The target was peptidylprolyl isomerase: MLCLVCPQAKEGFTETSSGLQYKVLQEGSGENPTTGQMIAADYTGWLEDFESDKKFDSSRDRRQPLKFQVGIGKVIKGWDEALLDMKVGERRQIVVPPSLGYGSRSIGPIPAGSTLYFDVELKSIGAR

The starting binder was a nanobody, numbered sequentially along its chain: EVQLVESGGGLVQAGGSLRLSCVASGISVDGRPLAWYRQPPGNERDWVATIAQLFRMYADSVKGRFTVSRDNAKNTLYLQMNSLEPEDTATYYCWDYDSKIWGQGTLVTVSS

In silico complex, binder last:
Amino acid sequence: MLCLVCPQAKEGFTETSSGLQYKVLQEGSGENPTTGQMIAADYTGWLEDFESDKKFDSSRDRRQPLKFQVGIGKVIKGWDEALLDMKVGERRQIVVPPSLGYGSRSIGPIPAGSTLYFDVELKSIGAR
Amino acid sequence: EVQLVESGGGLVQAGGSLRLSCVASGISVDGRPLAWYRQPPGNERDWVATIAQLFRMYADSVKGRFTVSRDNAKNTLYLQMNSLEPEDTATYYCWDYDSKIWGQGTLVTVSS
């Protein structure tokens, strides 16, 4: 018995066994990336809720997708989980609990124990 | 021993640009949450920018003008400051969230 009382998922979201929640906004096609592959993703991140006045970062503001090797801890755990389960062209809202984000650390504008809200789109797999 | 050494400060005219460097030793900057703060003369130290994993976050007063970045090969954190204003005059400090160590600072003076 791993969890006797679990928080309810946000309305319209699917919760995975890790506690990550997601909602697909746009389906993609093709294969999922595999661990260690270079990918490119666009995103926007907020505190408190999606589209709140507490946006802390966005690749779209820079017009430059974020490129990284997925599944090897280059990003927070919730991102690695989500992006490994996405296809090119897929866009998701994800709700990242502290255990899959920054935990008890206060990081810039992100208070300790924060749940993070992201809109994430997988742009490409195998980008150099 | 963790050590952070800032450089690149100086006197610049309003509207100008500077790039600050923070060279780290005793830690790797790769993947590490690090920040820039600044202390205007006679005032408290204010948060400027943070890089954490690959995310980059900025105080409202500097958004669109300042860019934080890092170079893992040089073990260095950067702050690119464009469109400088006299209100940006301050001593700029590098901060390591994990070790809670400050650098010694580099002075930026923006003249009108």

All structures and binding effects described here, however plausible, were computed rather than measured.

The first candidate changed the binder's P to Q at position 33, T to R at 50, F to W at 55 and R to K at 56. P33 had rested on target I107, T50 had grazed I107 and G108, and F55 had sat among target Y43, I76, W79, Y102 and F118. R56 had made a backbone hydrogen bond to target D57. Against the starting baseline, predicted binding was far worse. No reliable pose emerged, so the cause could not be traced.

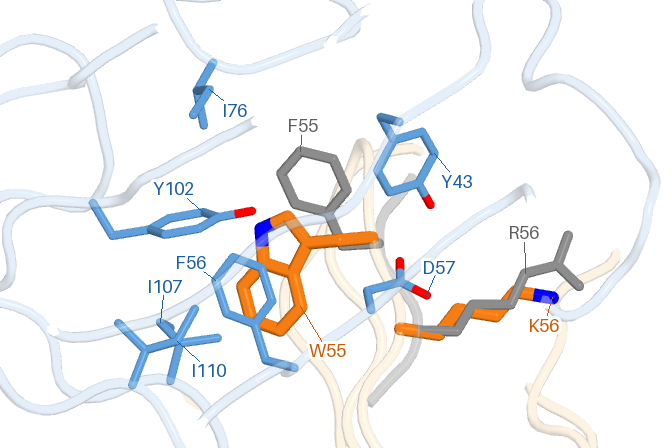
F to W at 55 and R to K at 56 are overlaid on the earlier pose, old side chains gray and new ones orange, with target residues including Y43, D57 and Y102 in blue. These views use one predicted model apiece and draw its polar contacts as dashes; the text counts only contacts that most of the models share.

The next candidate changed V to I at position 29 and D to E at 30 in CDR1, with L to A at 54 and M to L at 57 in CDR2. V29 had lacked a steady partner, and D30 had brushed target K74. L54 had lain against target L66, F68 and V75, and M57 against F56, P109 and I110. This variant was predicted to bind more avidly, and it became the baseline.

I29 and E30 made no lasting contact. A54 kept target L66 and formed a backbone-to-backbone hydrogen bond with K74, while binder Q53 gained bonds to the backbone of target G73 and V75. F55 exchanged target Y102 and F118 for L66, L57 lay on target D57, and R56 lost its bond to that residue. The smaller alanine may have let the loop settle against the target's main chain, although no substitution was isolated.

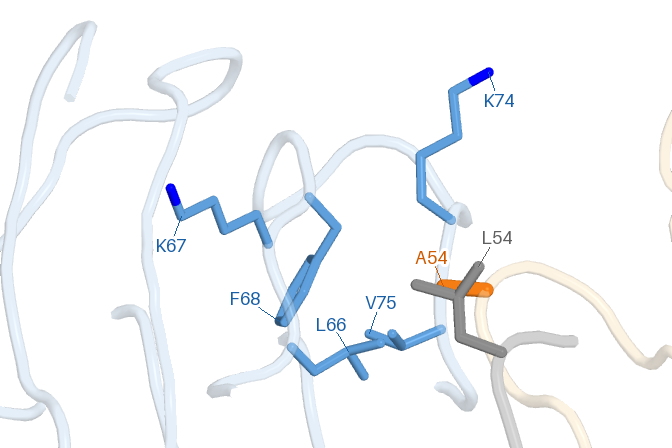
L to A at 54 is shown with target L66, F68, K74 and V75.

Y to F at position 97 altered a CDR3 residue that had leaned on target S106 and I107 and hydrogen-bonded to the G108 backbone. The change hurt predicted binding. F97 kept both packing partners but lost the bond, suggesting that the tyrosine hydroxyl had been useful.

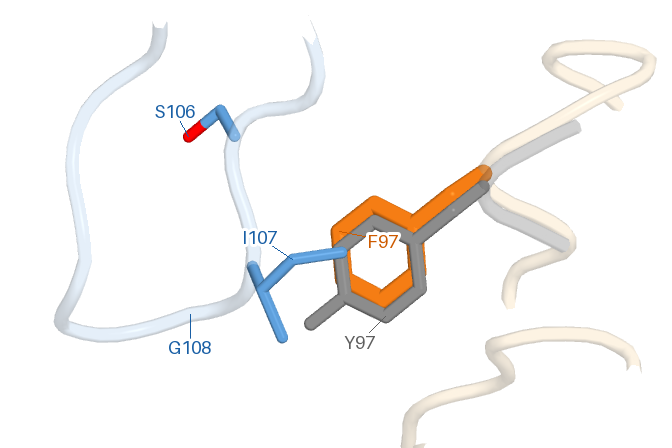
Y to F at 97 is shown with target S106, I107 and G108.

Another candidate combined F to L at position 55, R to K at 56, Y to F at 97 and D to N at 98. F55 had contacted target Y43, L66, V75 and W79, and R56 had skimmed D57 and R62. Y97 had engaged target S106 to G108, and D98 had formed a salt bridge with R105. Judged against the baseline, the modelled hold was far looser. L55 reached only target Y43 and Y102, F97 kept only I107, and N98 offered R105 a hydrogen bond without the charge. Several losses probably added up.

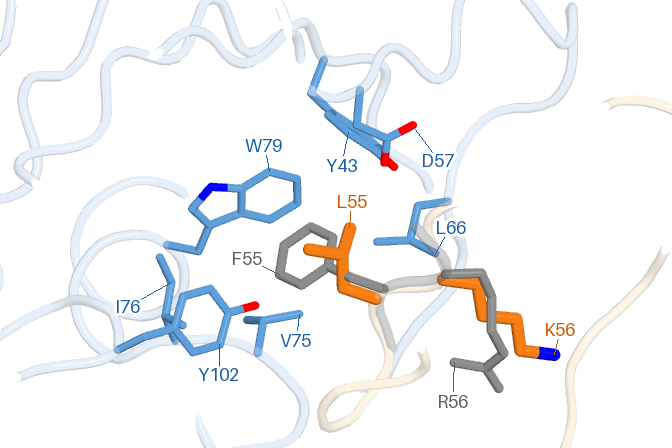
F to L at 55 and R to K at 56 appear with target Y43, D57, W79 and Y102.

L to R at position 57 replaced the leucine lying on target D57. Predicted binding went down sharply, and no dependable pose was found. A nearby acid was apparently not enough to accommodate a long, charged side chain.

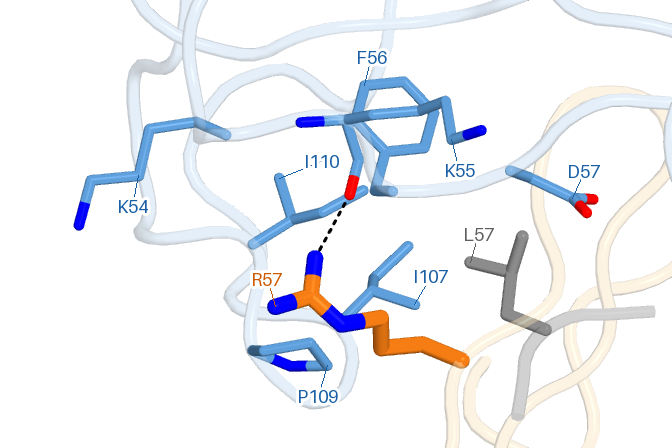
L to R at 57 appears with target F56, D57 and P109.

R to K at position 56 was then joined by L to H at 57, Y to R at 97 and D to R at 98. The first pair had bordered target D57, and the second had engaged the target loop from R105 to G108. When these entered the baseline, computed binding declined steeply. The pose was uncertain, though repulsion between the new arginines and target R105 was one possible cause.

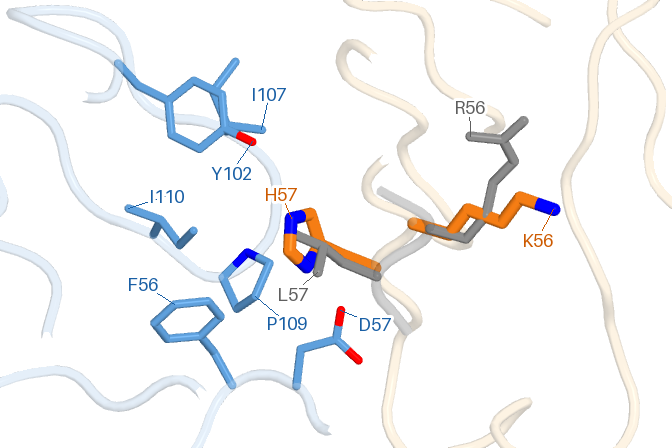
L to H at 57 and R to K at 56 are drawn with target F56, D57 and P109.

R to Y at position 56 replaced an arginine in only glancing contact with target D57 and R62. Relative to the baseline, the prediction was worse. Y56 found no steady partner, but so small a change in contacts did little to explain the result.

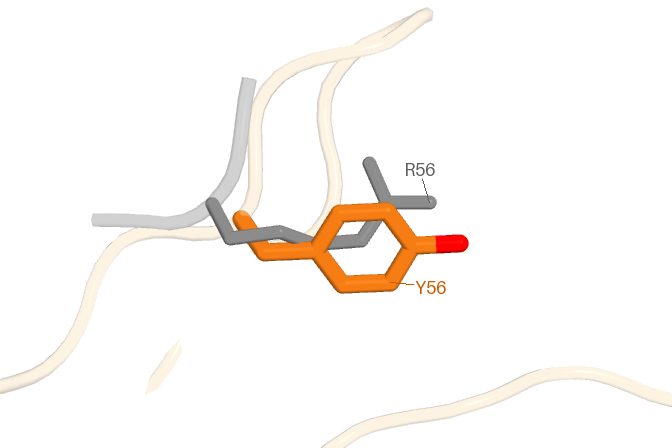
R to Y at 56 is shown with no target residue near enough to draw.

The following candidate changed P to K at position 33, Q to G at 53, A to F at 54 and D to Q at 98. P33 had touched target I107, Q53 and A54 had bonded to the target backbone from G73 to V75, and D98 had paired with target R105. The variant was expected to bind far less avidly than the baseline. It could not be placed with confidence, perhaps because several anchors were disturbed together.

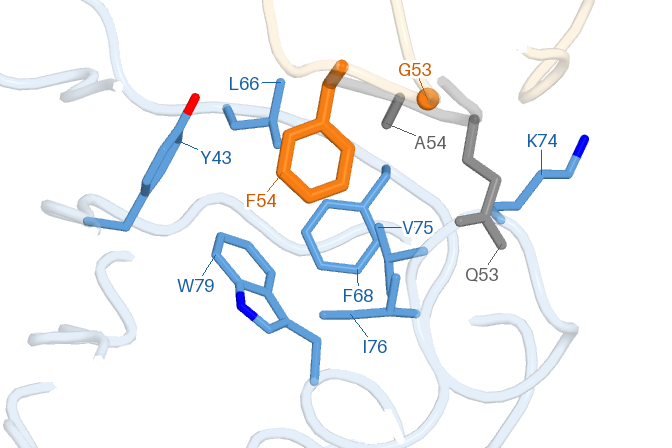
A to F at 54 and Q to G at 53 appear with target L66, F68, K74 and V75.

Y to L at position 97 exchanged the ring that had covered target S106 and I107 and bonded to G108. This hurt predicted binding greatly. L97 scarcely reached the loop, and gains elsewhere, including a salt bridge from binder E30 to target K74, did not compensate. Leucine probably cost more than phenylalanine because it surrendered packing as well as the hydrogen bond.

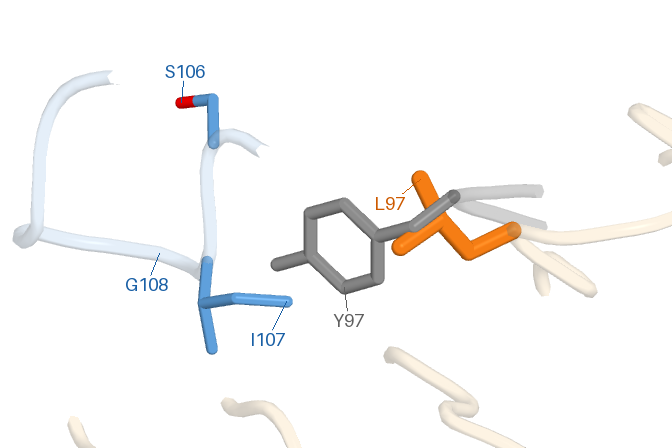
Y to L at 97 is drawn with target S106, I107 and G108.

A candidate confined to CDR2 changed A to I at position 52, Q to G at 53, A to L at 54 and F to M at 55. A52 had touched target Y102, Q53 and A54 had held the target backbone, and F55 had occupied the hydrophobic pocket at target Y43 and W79. The predicted grip was far looser than the baseline's. I52 added target I107 and L54 added F68, but the backbone bonds vanished and M55 shifted to target F56 and D57. Extra nonpolar contact seemingly could not replace those bonds and a filled pocket.

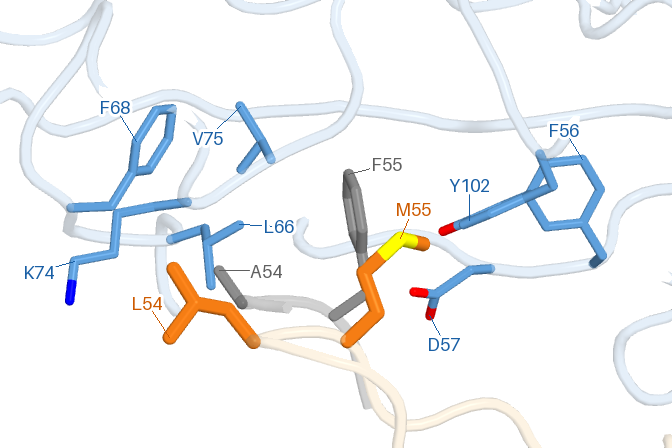
F to M at 55 and A to L at 54 appear with target F56, D57, L66 and F68.

Y to E at position 97 put an acid in place of the tyrosine engaging target S106, I107 and G108. Predicted binding went up, and this candidate became the baseline. E97 lay against target R105 and S106 and hydrogen-bonded to the S106 backbone, while binder A52 gained target I107. Glutamate and tyrosine could both bond to this loop's backbone, which plausibly set them above phenylalanine and leucine. The nearby positive charge of R105 may also have favored glutamate, though no salt bridge between them appeared.

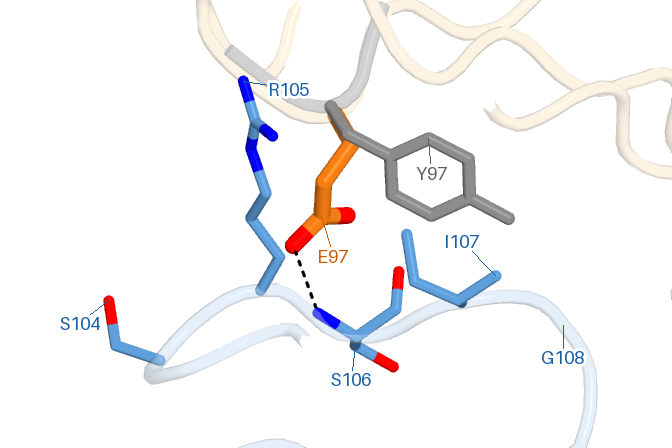
Y to E at 97 is shown with target S104 through G108.

Next came Q to H at position 53, A to L at 54, R to E at 56 and E to Y at 97. Q53 and A54 had bonded to target G73 through V75, R56 had grazed D57 and R62, and E97 had engaged R105 and S106. With these introduced, modelled binding declined greatly. H53 and L54 still touched the target but made no backbone bonds, and binder P33 lost its contacts, although Y97 recovered the bond to target G108. The missing CDR2 bonds were again a plausible contributor.

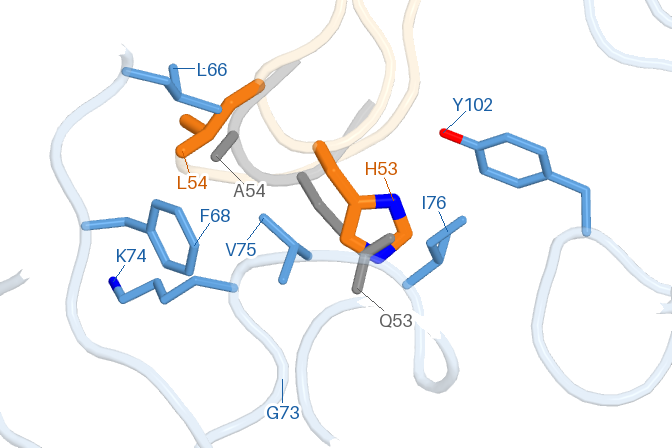
Q to H at 53 and A to L at 54 are drawn with target L66, F68, K74, V75 and Y102.

A further candidate changed P to L at position 33, L to S at 57, E to G at 97 and D to N at 98. P33, E97 and D98 had all met target R105, and L57 had rested on target D57. Compared with the baseline, the computed result was far worse. Without a trustworthy pose, weaker recognition of the R105 loop remained a conjecture.

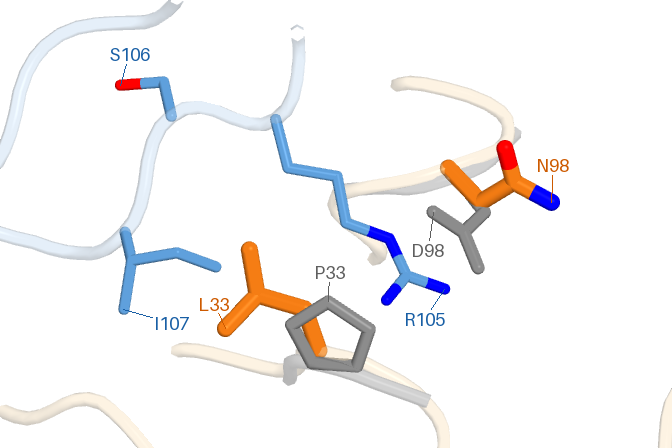
P to L at 33 and D to N at 98 are overlaid on the earlier pose beside target R105, S106 and I107.

D to N at position 98, on its own, neutralized the salt-bridge partner of target R105. The variant was predicted to bind less avidly than the baseline. N98 only brushed R105, and binder A52 lost target I107. Since asparagine is nearly the same shape as aspartate, the charge was probably what mattered.

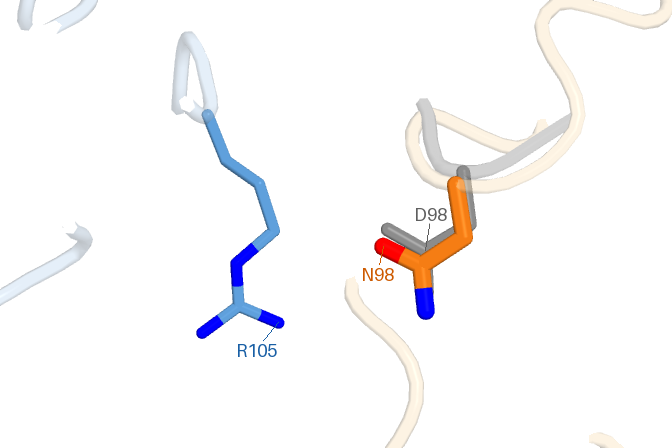
D to N at 98 is shown with target R105.

L to N at position 57 placed an amide where leucine had met target D57. The change badly hurt predicted binding. Yet N57 kept that contact and added a hydrogen bond to the backbone of target F56, so the contacts did not explain the outcome. Together with the arginine result, it suggested a preference for a nonpolar side chain.

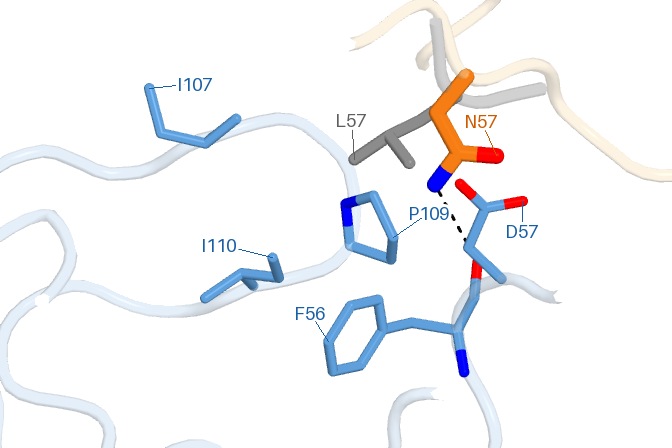
L to N at 57 appears with target F56, D57, P109 and I110.

P to N at position 33 replaced the CDR1 proline resting on target R105 and I107. Against the baseline, the modelled hold was looser. N33 retained only I107, which binder A52 no longer reached. Proline's rigid ring may have both supplied packing and steadied its surroundings.

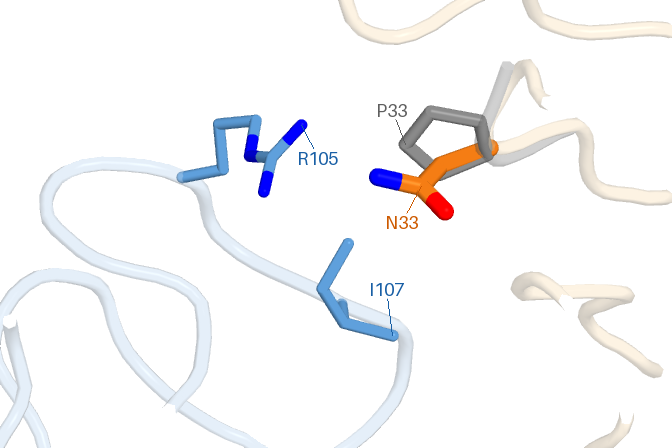
P to N at 33 is drawn with target R105 and I107.

F to S at position 55 exchanged the ring seated among target Y43, L66, V75 and W79 for a small polar group. Predicted binding fell a long way. S55 touched target F56 and hydrogen-bonded to Y102, and binder E30 gained a salt bridge to target K74, but A54 lost its backbone bond and L57 its packing. Vacating the pocket probably unsettled the CDR2 loop.

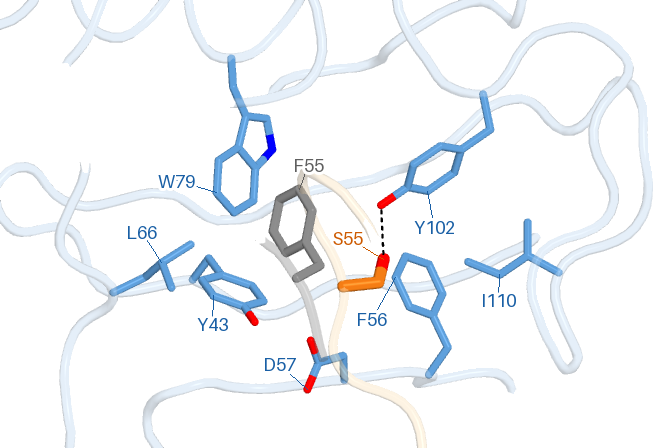
F to S at 55 appears with target Y43, F56, L66, W79 and Y102.

The best design overall carried V to I at position 29, D to E at 30, L to A at 54, M to L at 57 and Y to E at 97. It had a confidently modelled interface and was predicted to bind far better than the start.

Its sequence was: EVQLVESGGGLVQAGGSLRLSCVASGISIEGRPLAWYRQPPGNERDWVATIAQAFRLYADSVKGRFTVSRDNAKNTLYLQMNSLEPEDTATYYCWDEDSKIWGQGTLVTVSS

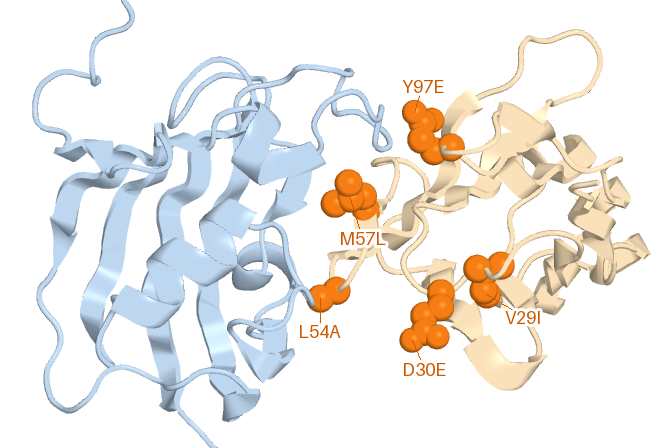
The whole final complex is shown with the target pale blue, the binder pale orange and the side chains that differ from the start as orange spheres.

The predictions favored a binder that filled a hydrophobic pocket and hydrogen-bonded to the backbone of two target loops. In CDR2, that meant phenylalanine at 55 against target Y43, L66, V75 and W79, with glutamine at 53 and a small residue at 54 along target G73 to V75, although those two positions were never varied alone. Leucine was preferred to arginine or asparagine at 57, and arginine to tyrosine at 56. Along target R105 to P109, the predictions favored proline at 33, a backbone-bonding glutamate at 97 and a negative charge at 98, with binder W47 and A52 adding packing. They disfavored shrinking F55 to serine, placing purely nonpolar side chains at 97, neutralizing D98, and combinations that traded the CDR2 backbone bonds for bulk.